Substitutions in a minibinder against a BrnT family toxin

A phenylalanine on a strand of the target, a bacterial BrnT family toxin, offered an aromatic ring among valines and an isoleucine, with charged residues nearby. An 88-residue minibinder was modelled against this site. Every structure and binding outcome here came from computation rather than experiment.

Target sequence: MFEWDDNKNNGNIAKHGIDFNAAMEIWSGHVIEVTDVRQKYGEDRFVAFGELNGRVLAVVFTWRGSTRRIISARSADRGERAEYHKAITDRSKT

Starting binder: DEEEIEELIEEIKRILSELGINPVTVKLSDGEYVIEIETEDGDEEYPFIIRLTGVDPDSSEETLRKILIAMLKLFLAFLKRIKKELQQ

In the starting model, the binder's third strand paired with the target's backbone from V31 to T35. Its second helix lay over the target's I32, V34, V47 and that phenylalanine, F49. A script chose the substitutions, and each trial was built on and compared with the incumbent, the best design so far.

Trial 1. The I49E+A77D variant was predicted to bind the target far worse. Binder I49, on the pairing strand, had made backbone hydrogen bonds with target T35 and packed on target F46, while A77, in the helix, had rested on target E80. The variant could not be placed reliably. An aspartate beside that glutamate may have been repelled, though either new acid could have been responsible.

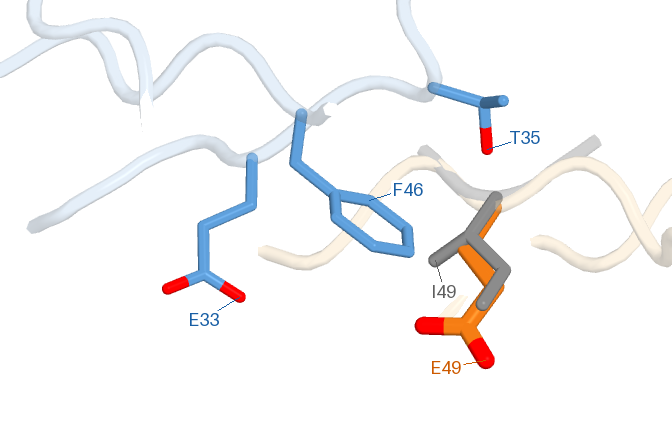
I49E near target E33, T35 and F46, with the old side chain gray, the new one orange and target residues blue. Only one of the repeated predictions is pictured each time, with dashes for its possible hydrogen bonds; the text goes by what most predictions agree on, which may be fewer bonds.

Trial 2. The K66I+F78I variant probably bound less strongly, according to the prediction. In the binder's helix, K66 had touched target D90, and F78 had spread over target V34, D36, V47 and F49. No dependable model of the complex emerged. Isoleucine is hydrophobic but shorter than phenylalanine, so it plausibly left this patch underfilled.

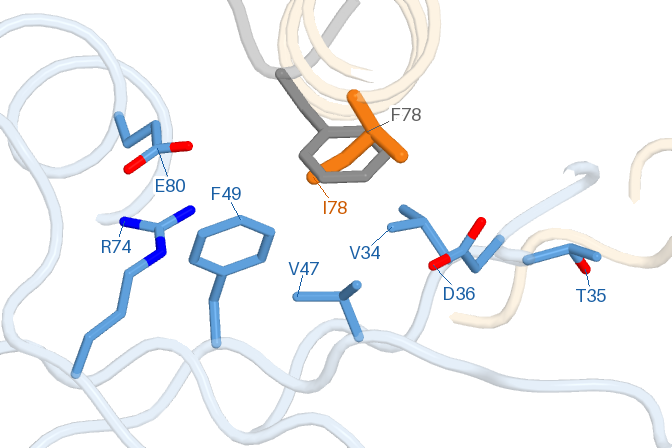
F78I among target V34, D36, V47 and F49.

Trial 3. Predicted binding with K73M+E85R worsened greatly. Binder K73 had packed on target E83, close to the like charge of target K86, and binder E85 had formed a salt bridge with target R38. The new arrangement was uncertain, but both helix substitutions removed a charge complementary to a neighbour, and arginine at 85 would probably have repelled R38.

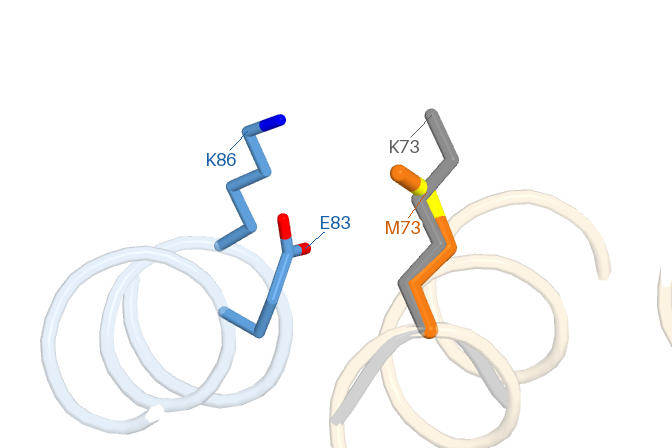
K73M beside target E83 and K86.

Trial 4. Should the binder carry R51A+L74V+A77P, its computed affinity would fall sharply. Binder R51 had paired through its backbone with target E33, L74 had packed on target I32, F49, E80 and E83, and A77 had touched E80. With no trustworthy pose, the cause could only be inferred: valine has less reach than leucine, and proline tends to break a helix.

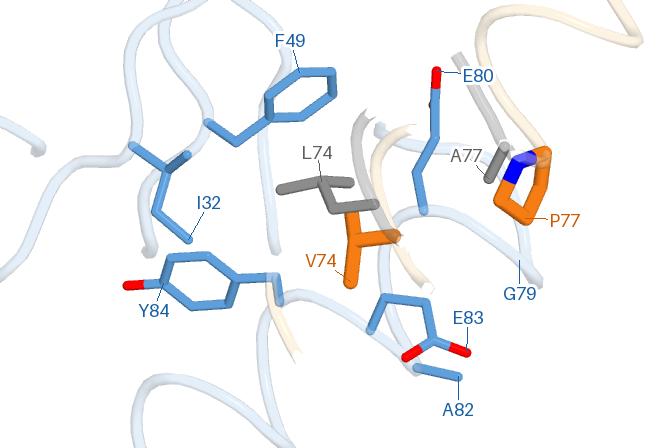
L74V+A77P laid onto the earlier pose, with target I32, F49, E80 and E83.

Trial 5. The S59E+I67L+L79S variant was one to drop, predicted to bind far worse. Binder S59, in a loop, had no lasting target contact. In the helix, I67 had met target D90 and R91, and L79 had covered target V37. The variant's position was unresolved. Small, polar serine may have covered that valine poorly, though its effect was not tested alone.

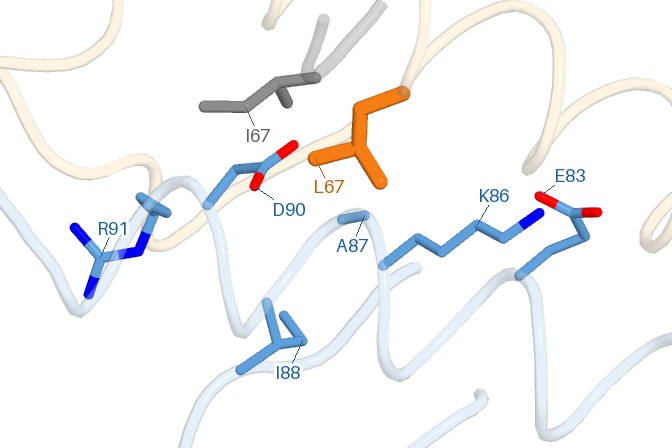
I67L laid onto the earlier pose, near target A87, D90 and R91.

Trial 6. The G20E+I50T variant was modelled as binding the target worse. Binder G20 sat in a loop without a regular target partner, whereas I50, on the pairing strand, had packed on target V34. No clear binding mode was found. Threonine would have put a hydroxyl against a hydrophobic surface, and losing glycine might also have strained the loop.

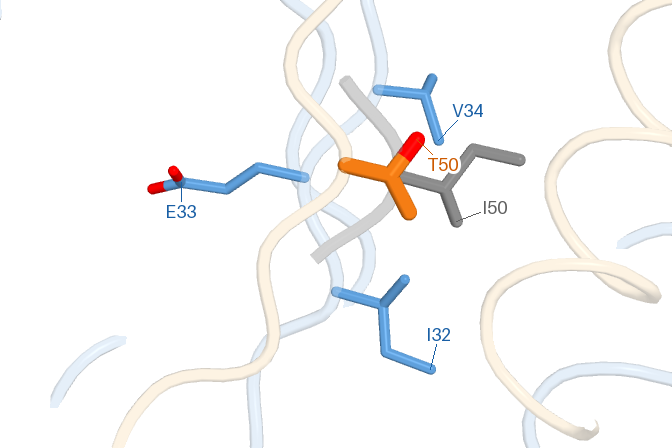
I50T beside target I32, E33 and V34.

Trial 7. The I21F+F48Y+E85I variant was expected to bind less strongly, and it could not be positioned with confidence. Binder I21, in a loop, and F48, on the pairing strand, had both packed on target V37, with F48 also touching target T35. Enlarging both may have crowded the valine, while isoleucine at 85 could not keep the salt bridge to target R38.

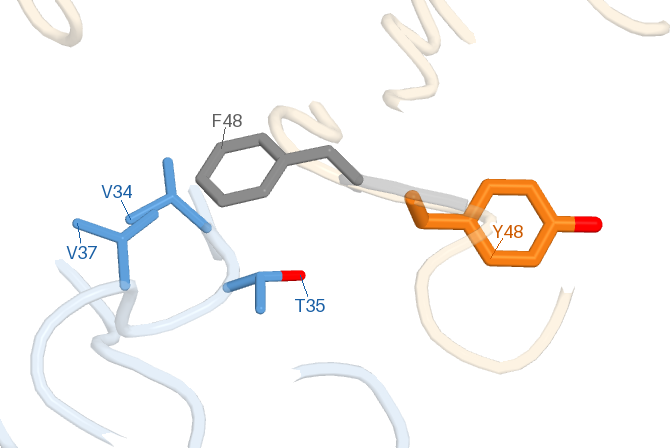
F48Y laid onto the earlier pose, with target V34, T35 and V37.

Trial 8. Computed binding with Y46W+R51K+A77G worsened. On the binder's third strand, Y46 had no consistent target contact and R51 had paired with target E33 through backbone atoms, which lysine shares. The model was too uncertain to show what changed. Glycine at 77 lacked the methyl group that had touched target E80 and may have loosened the helix.

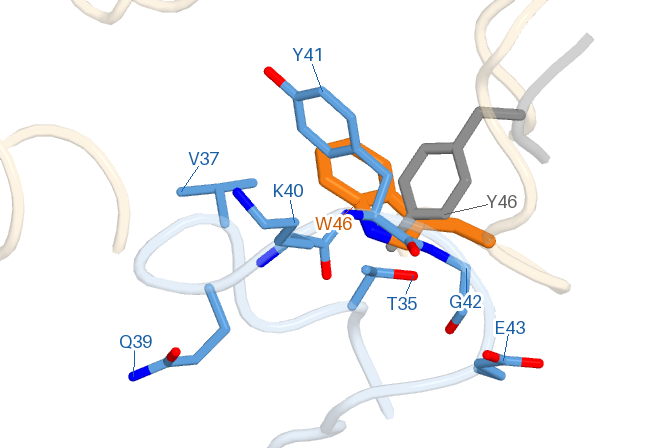
Y46W laid onto the earlier pose, near target V37, K40 and Y41.

Trial 9. Should the binder carry Y46F+V55D+A70N, its predicted affinity would hold about steady. Binder F46 gained packing on target K40, and D55, in a loop, made a backbone hydrogen bond to target R91, which valine had only grazed. In the helix, N70 kept alanine's packing on target K86 and A87 and hydrogen-bonded to target D90. However, binder G54 lost its bond to R91 and binder K66 left D90, so gains and losses may have cancelled. The starting design remained the incumbent.

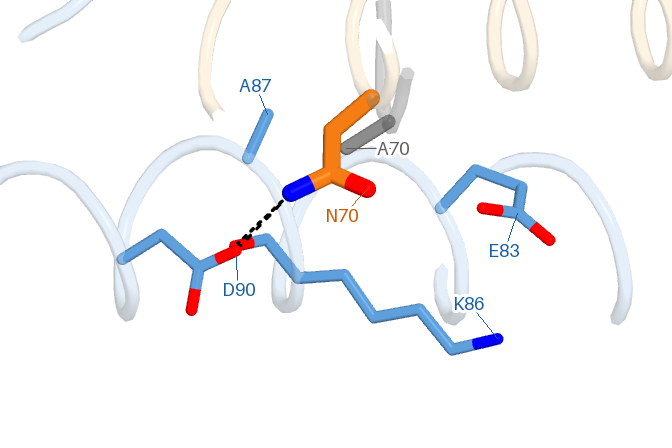
A70N with target K86, A87 and D90.

Trial 10. The E45Y+I82A variant was a keeper, predicted to bind better, and became the incumbent. Neither residue at binder strand position 45 held a target contact. In the helix, A82 kept isoleucine's packing on target R38 but gave up V37. Binder F78 now reached R38, and binder I21 and D41 met target K40 and Y41, respectively, while some contacts with target D90 and R91 disappeared. The smaller side chain may have let the helix settle differently, although neither substitution was isolated.

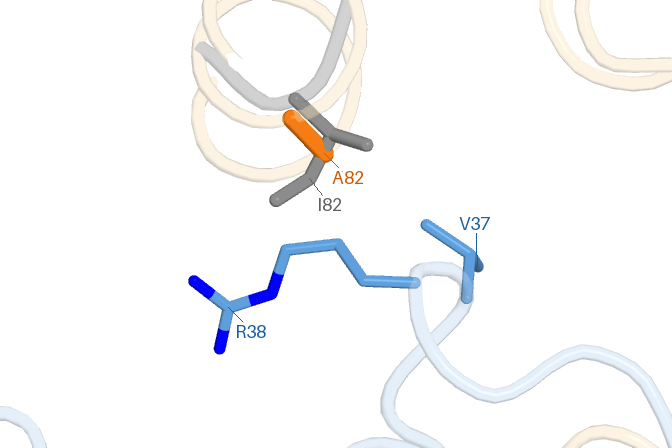
I82A beside target V37 and R38.

Trial 11. The F48R+I49Y+K73R variant was predicted to bind the target worse. Binder F48 had packed on target T35, V37 and Y41, but arginine retained only T35. Binder Y49 preserved the backbone bonds to T35 and touched target F46. Binder R73 stayed on target E83, now near the positive charge of target K86. Lost aromatic packing seemed a likely cost, perhaps compounded by repulsion.

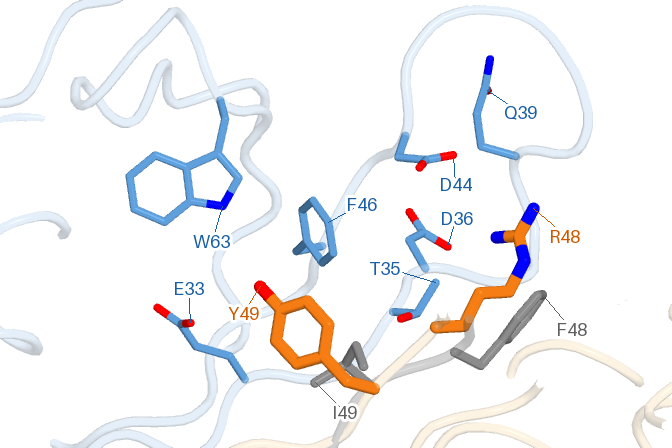
I49Y+F48R near target T35, D36 and F46.

Trial 12. The I50S+R51P variant probably bound far less strongly, by the model's estimate. Binder R51 had held target E33 through backbone pairing and a salt bridge, and proline, which lacks an amide hydrogen, kept neither. Binder S50 gave up isoleucine's packing on target V34 and paired with E33 instead, while binder F48 paired with target T35. This suggested that the strand had slipped by one residue.

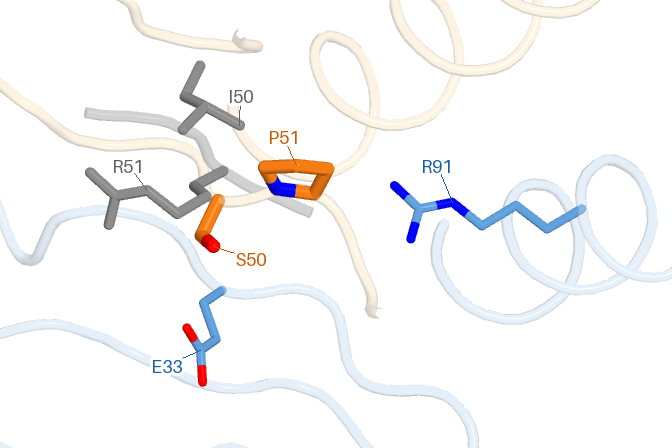
I50S+R51P with target E33 and R91, the old binder laid onto the new pose.

Trial 13. Expected binding with P47L+T53Q worsened greatly. Toward opposite ends of the pairing strand, binder P47 had only brushed target T35, and T53 had hydrogen-bonded with the backbone of target V31. No reliable complex was obtained. Threonine's branched side chain suits a strand and proline fixes backbone shape, so either replacement might have disturbed the pairing.

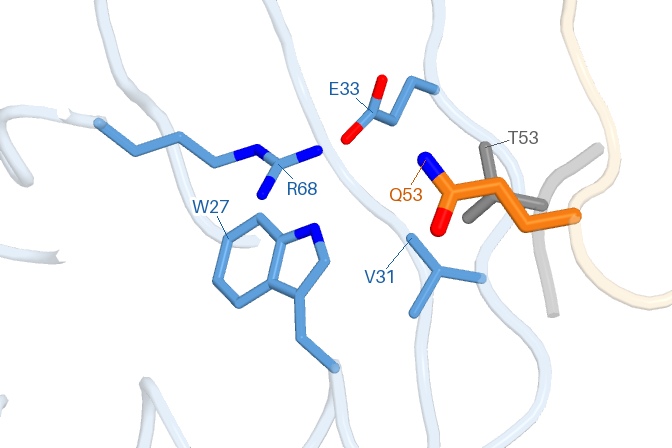
T53Q near target V31 and E33.

Trial 14. Should the binder carry I49Y+I50S, its modelled affinity would fall. Binder Y49 packed on target F46, but the backbone bonds to target T35 were gone, and S50 lost isoleucine's contact with target V34. Because tyrosine had kept those bonds in trial 11, serine was the likelier cause, suggesting that hydrophobic packing at 50 helped hold the strands together.

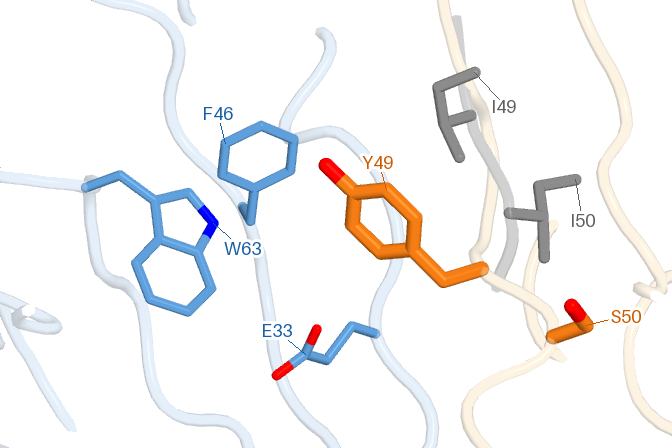
I49Y+I50S with target E33 and F46, the old binder laid onto the new pose.

Trial 15. The I49Y+E62K+K66E variant was a keeper, computed to bind better, and replaced the incumbent. Binder Y49 maintained the backbone bonds to target T35. In a binder loop, K62 hydrogen-bonded to the backbone of target K86, where glutamate had made no lasting contact. Binder E66 lost lysine's packing on target S92. Lysine can donate a bond to a backbone carbonyl, which may have helped, but credit belonged to the set.

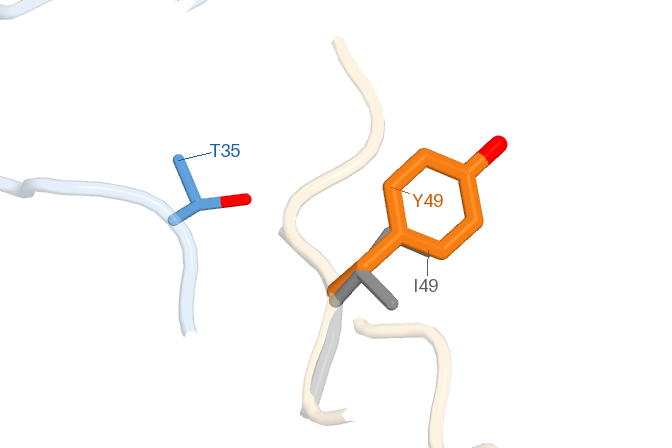
I49Y beside target T35.

Trial 16. The T39F+I67M variant was predicted to bind the target far worse. On the binder's second strand, T39 had grazed target Y41, and phenylalanine grazed target K40 instead. Helix position 67 only skimmed target A87 with either side chain. Binder Y46 and V55 lost their packing on target Y41 and H30, respectively, but these modest changes did not explain so large a decline.

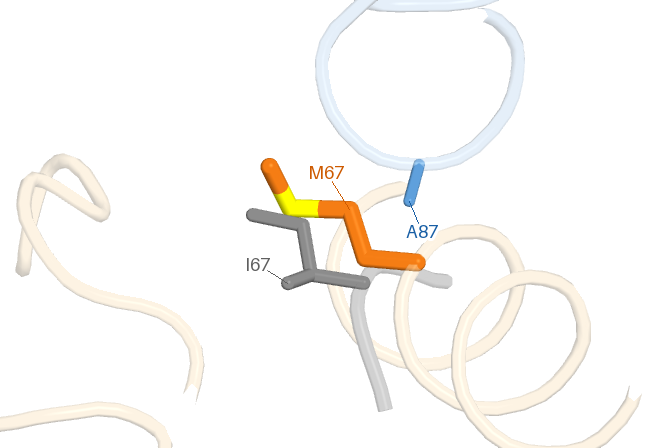
I67M beside target A87.

Trial 17. The V55I+R81Y variant probably bound more strongly, according to the prediction, and became the incumbent. Binder I55 packed on target H30, as valine had. In the helix, R81 had formed a salt bridge with target D77 but also lain against the like-charged target R74. Tyrosine gave up the bridge, hydrogen-bonded to R74 and packed on R74 and target E80, while binder T39 gained packing on target Y41. Exchanging repulsion for a hydrogen bond plausibly helped, though V55I may have contributed.

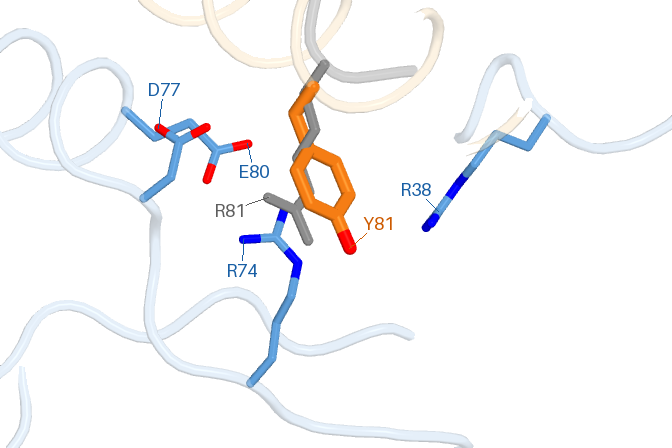
R81Y among target R38, R74, D77 and E80.

That design was the best overall and was predicted to bind far better than the start. It carried E45Y+I49Y+V55I+E62K+K66E+R81Y+I82A, and in its confidently modelled interface binder E66 also formed a salt bridge with target R91.

Final binder: DEEEIEELIEEIKRILSELGINPVTVKLSDGEYVIEIETEDGDEYYPFYIRLTGIDPDSSEKTLREILIAMLKLFLAFLKYAKKELQQ

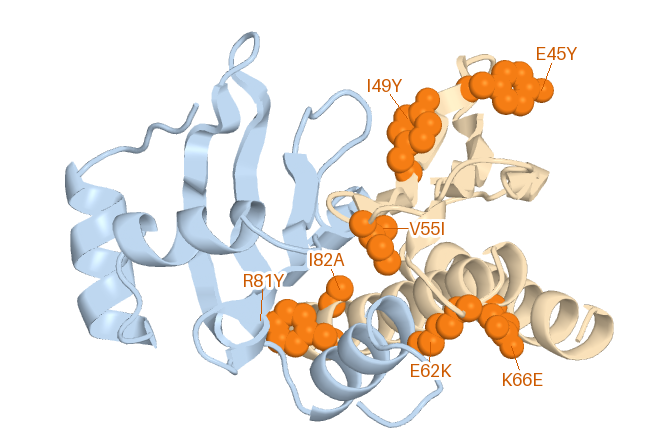
The final complex, with the target pale blue, the binder pale orange and side chains that differ from the start as orange spheres.

Although substitutions were tested only in groups, the predictions favored an intact binder strand from 49 to 53, paired with target V31, E33 and T35. Beside that pairing they favored binder F48 on target V37 and Y41, and hydrophobic I50 on target V34. The helix was best served by L74 and aromatic F78 over the patch around target F49, L79 on target V37, and alanine at 77 against target E80.

Around the rim, the predictions favored binder K73 by target E83, Y81 by target R74, small A82 and acidic E85 by target R38, and K62 reaching the backbone of target K86. They disfavored variants with proline at binder position 51 or 77, smaller or polar replacements for the central hydrophobic residues, or new charges facing like charges on the target.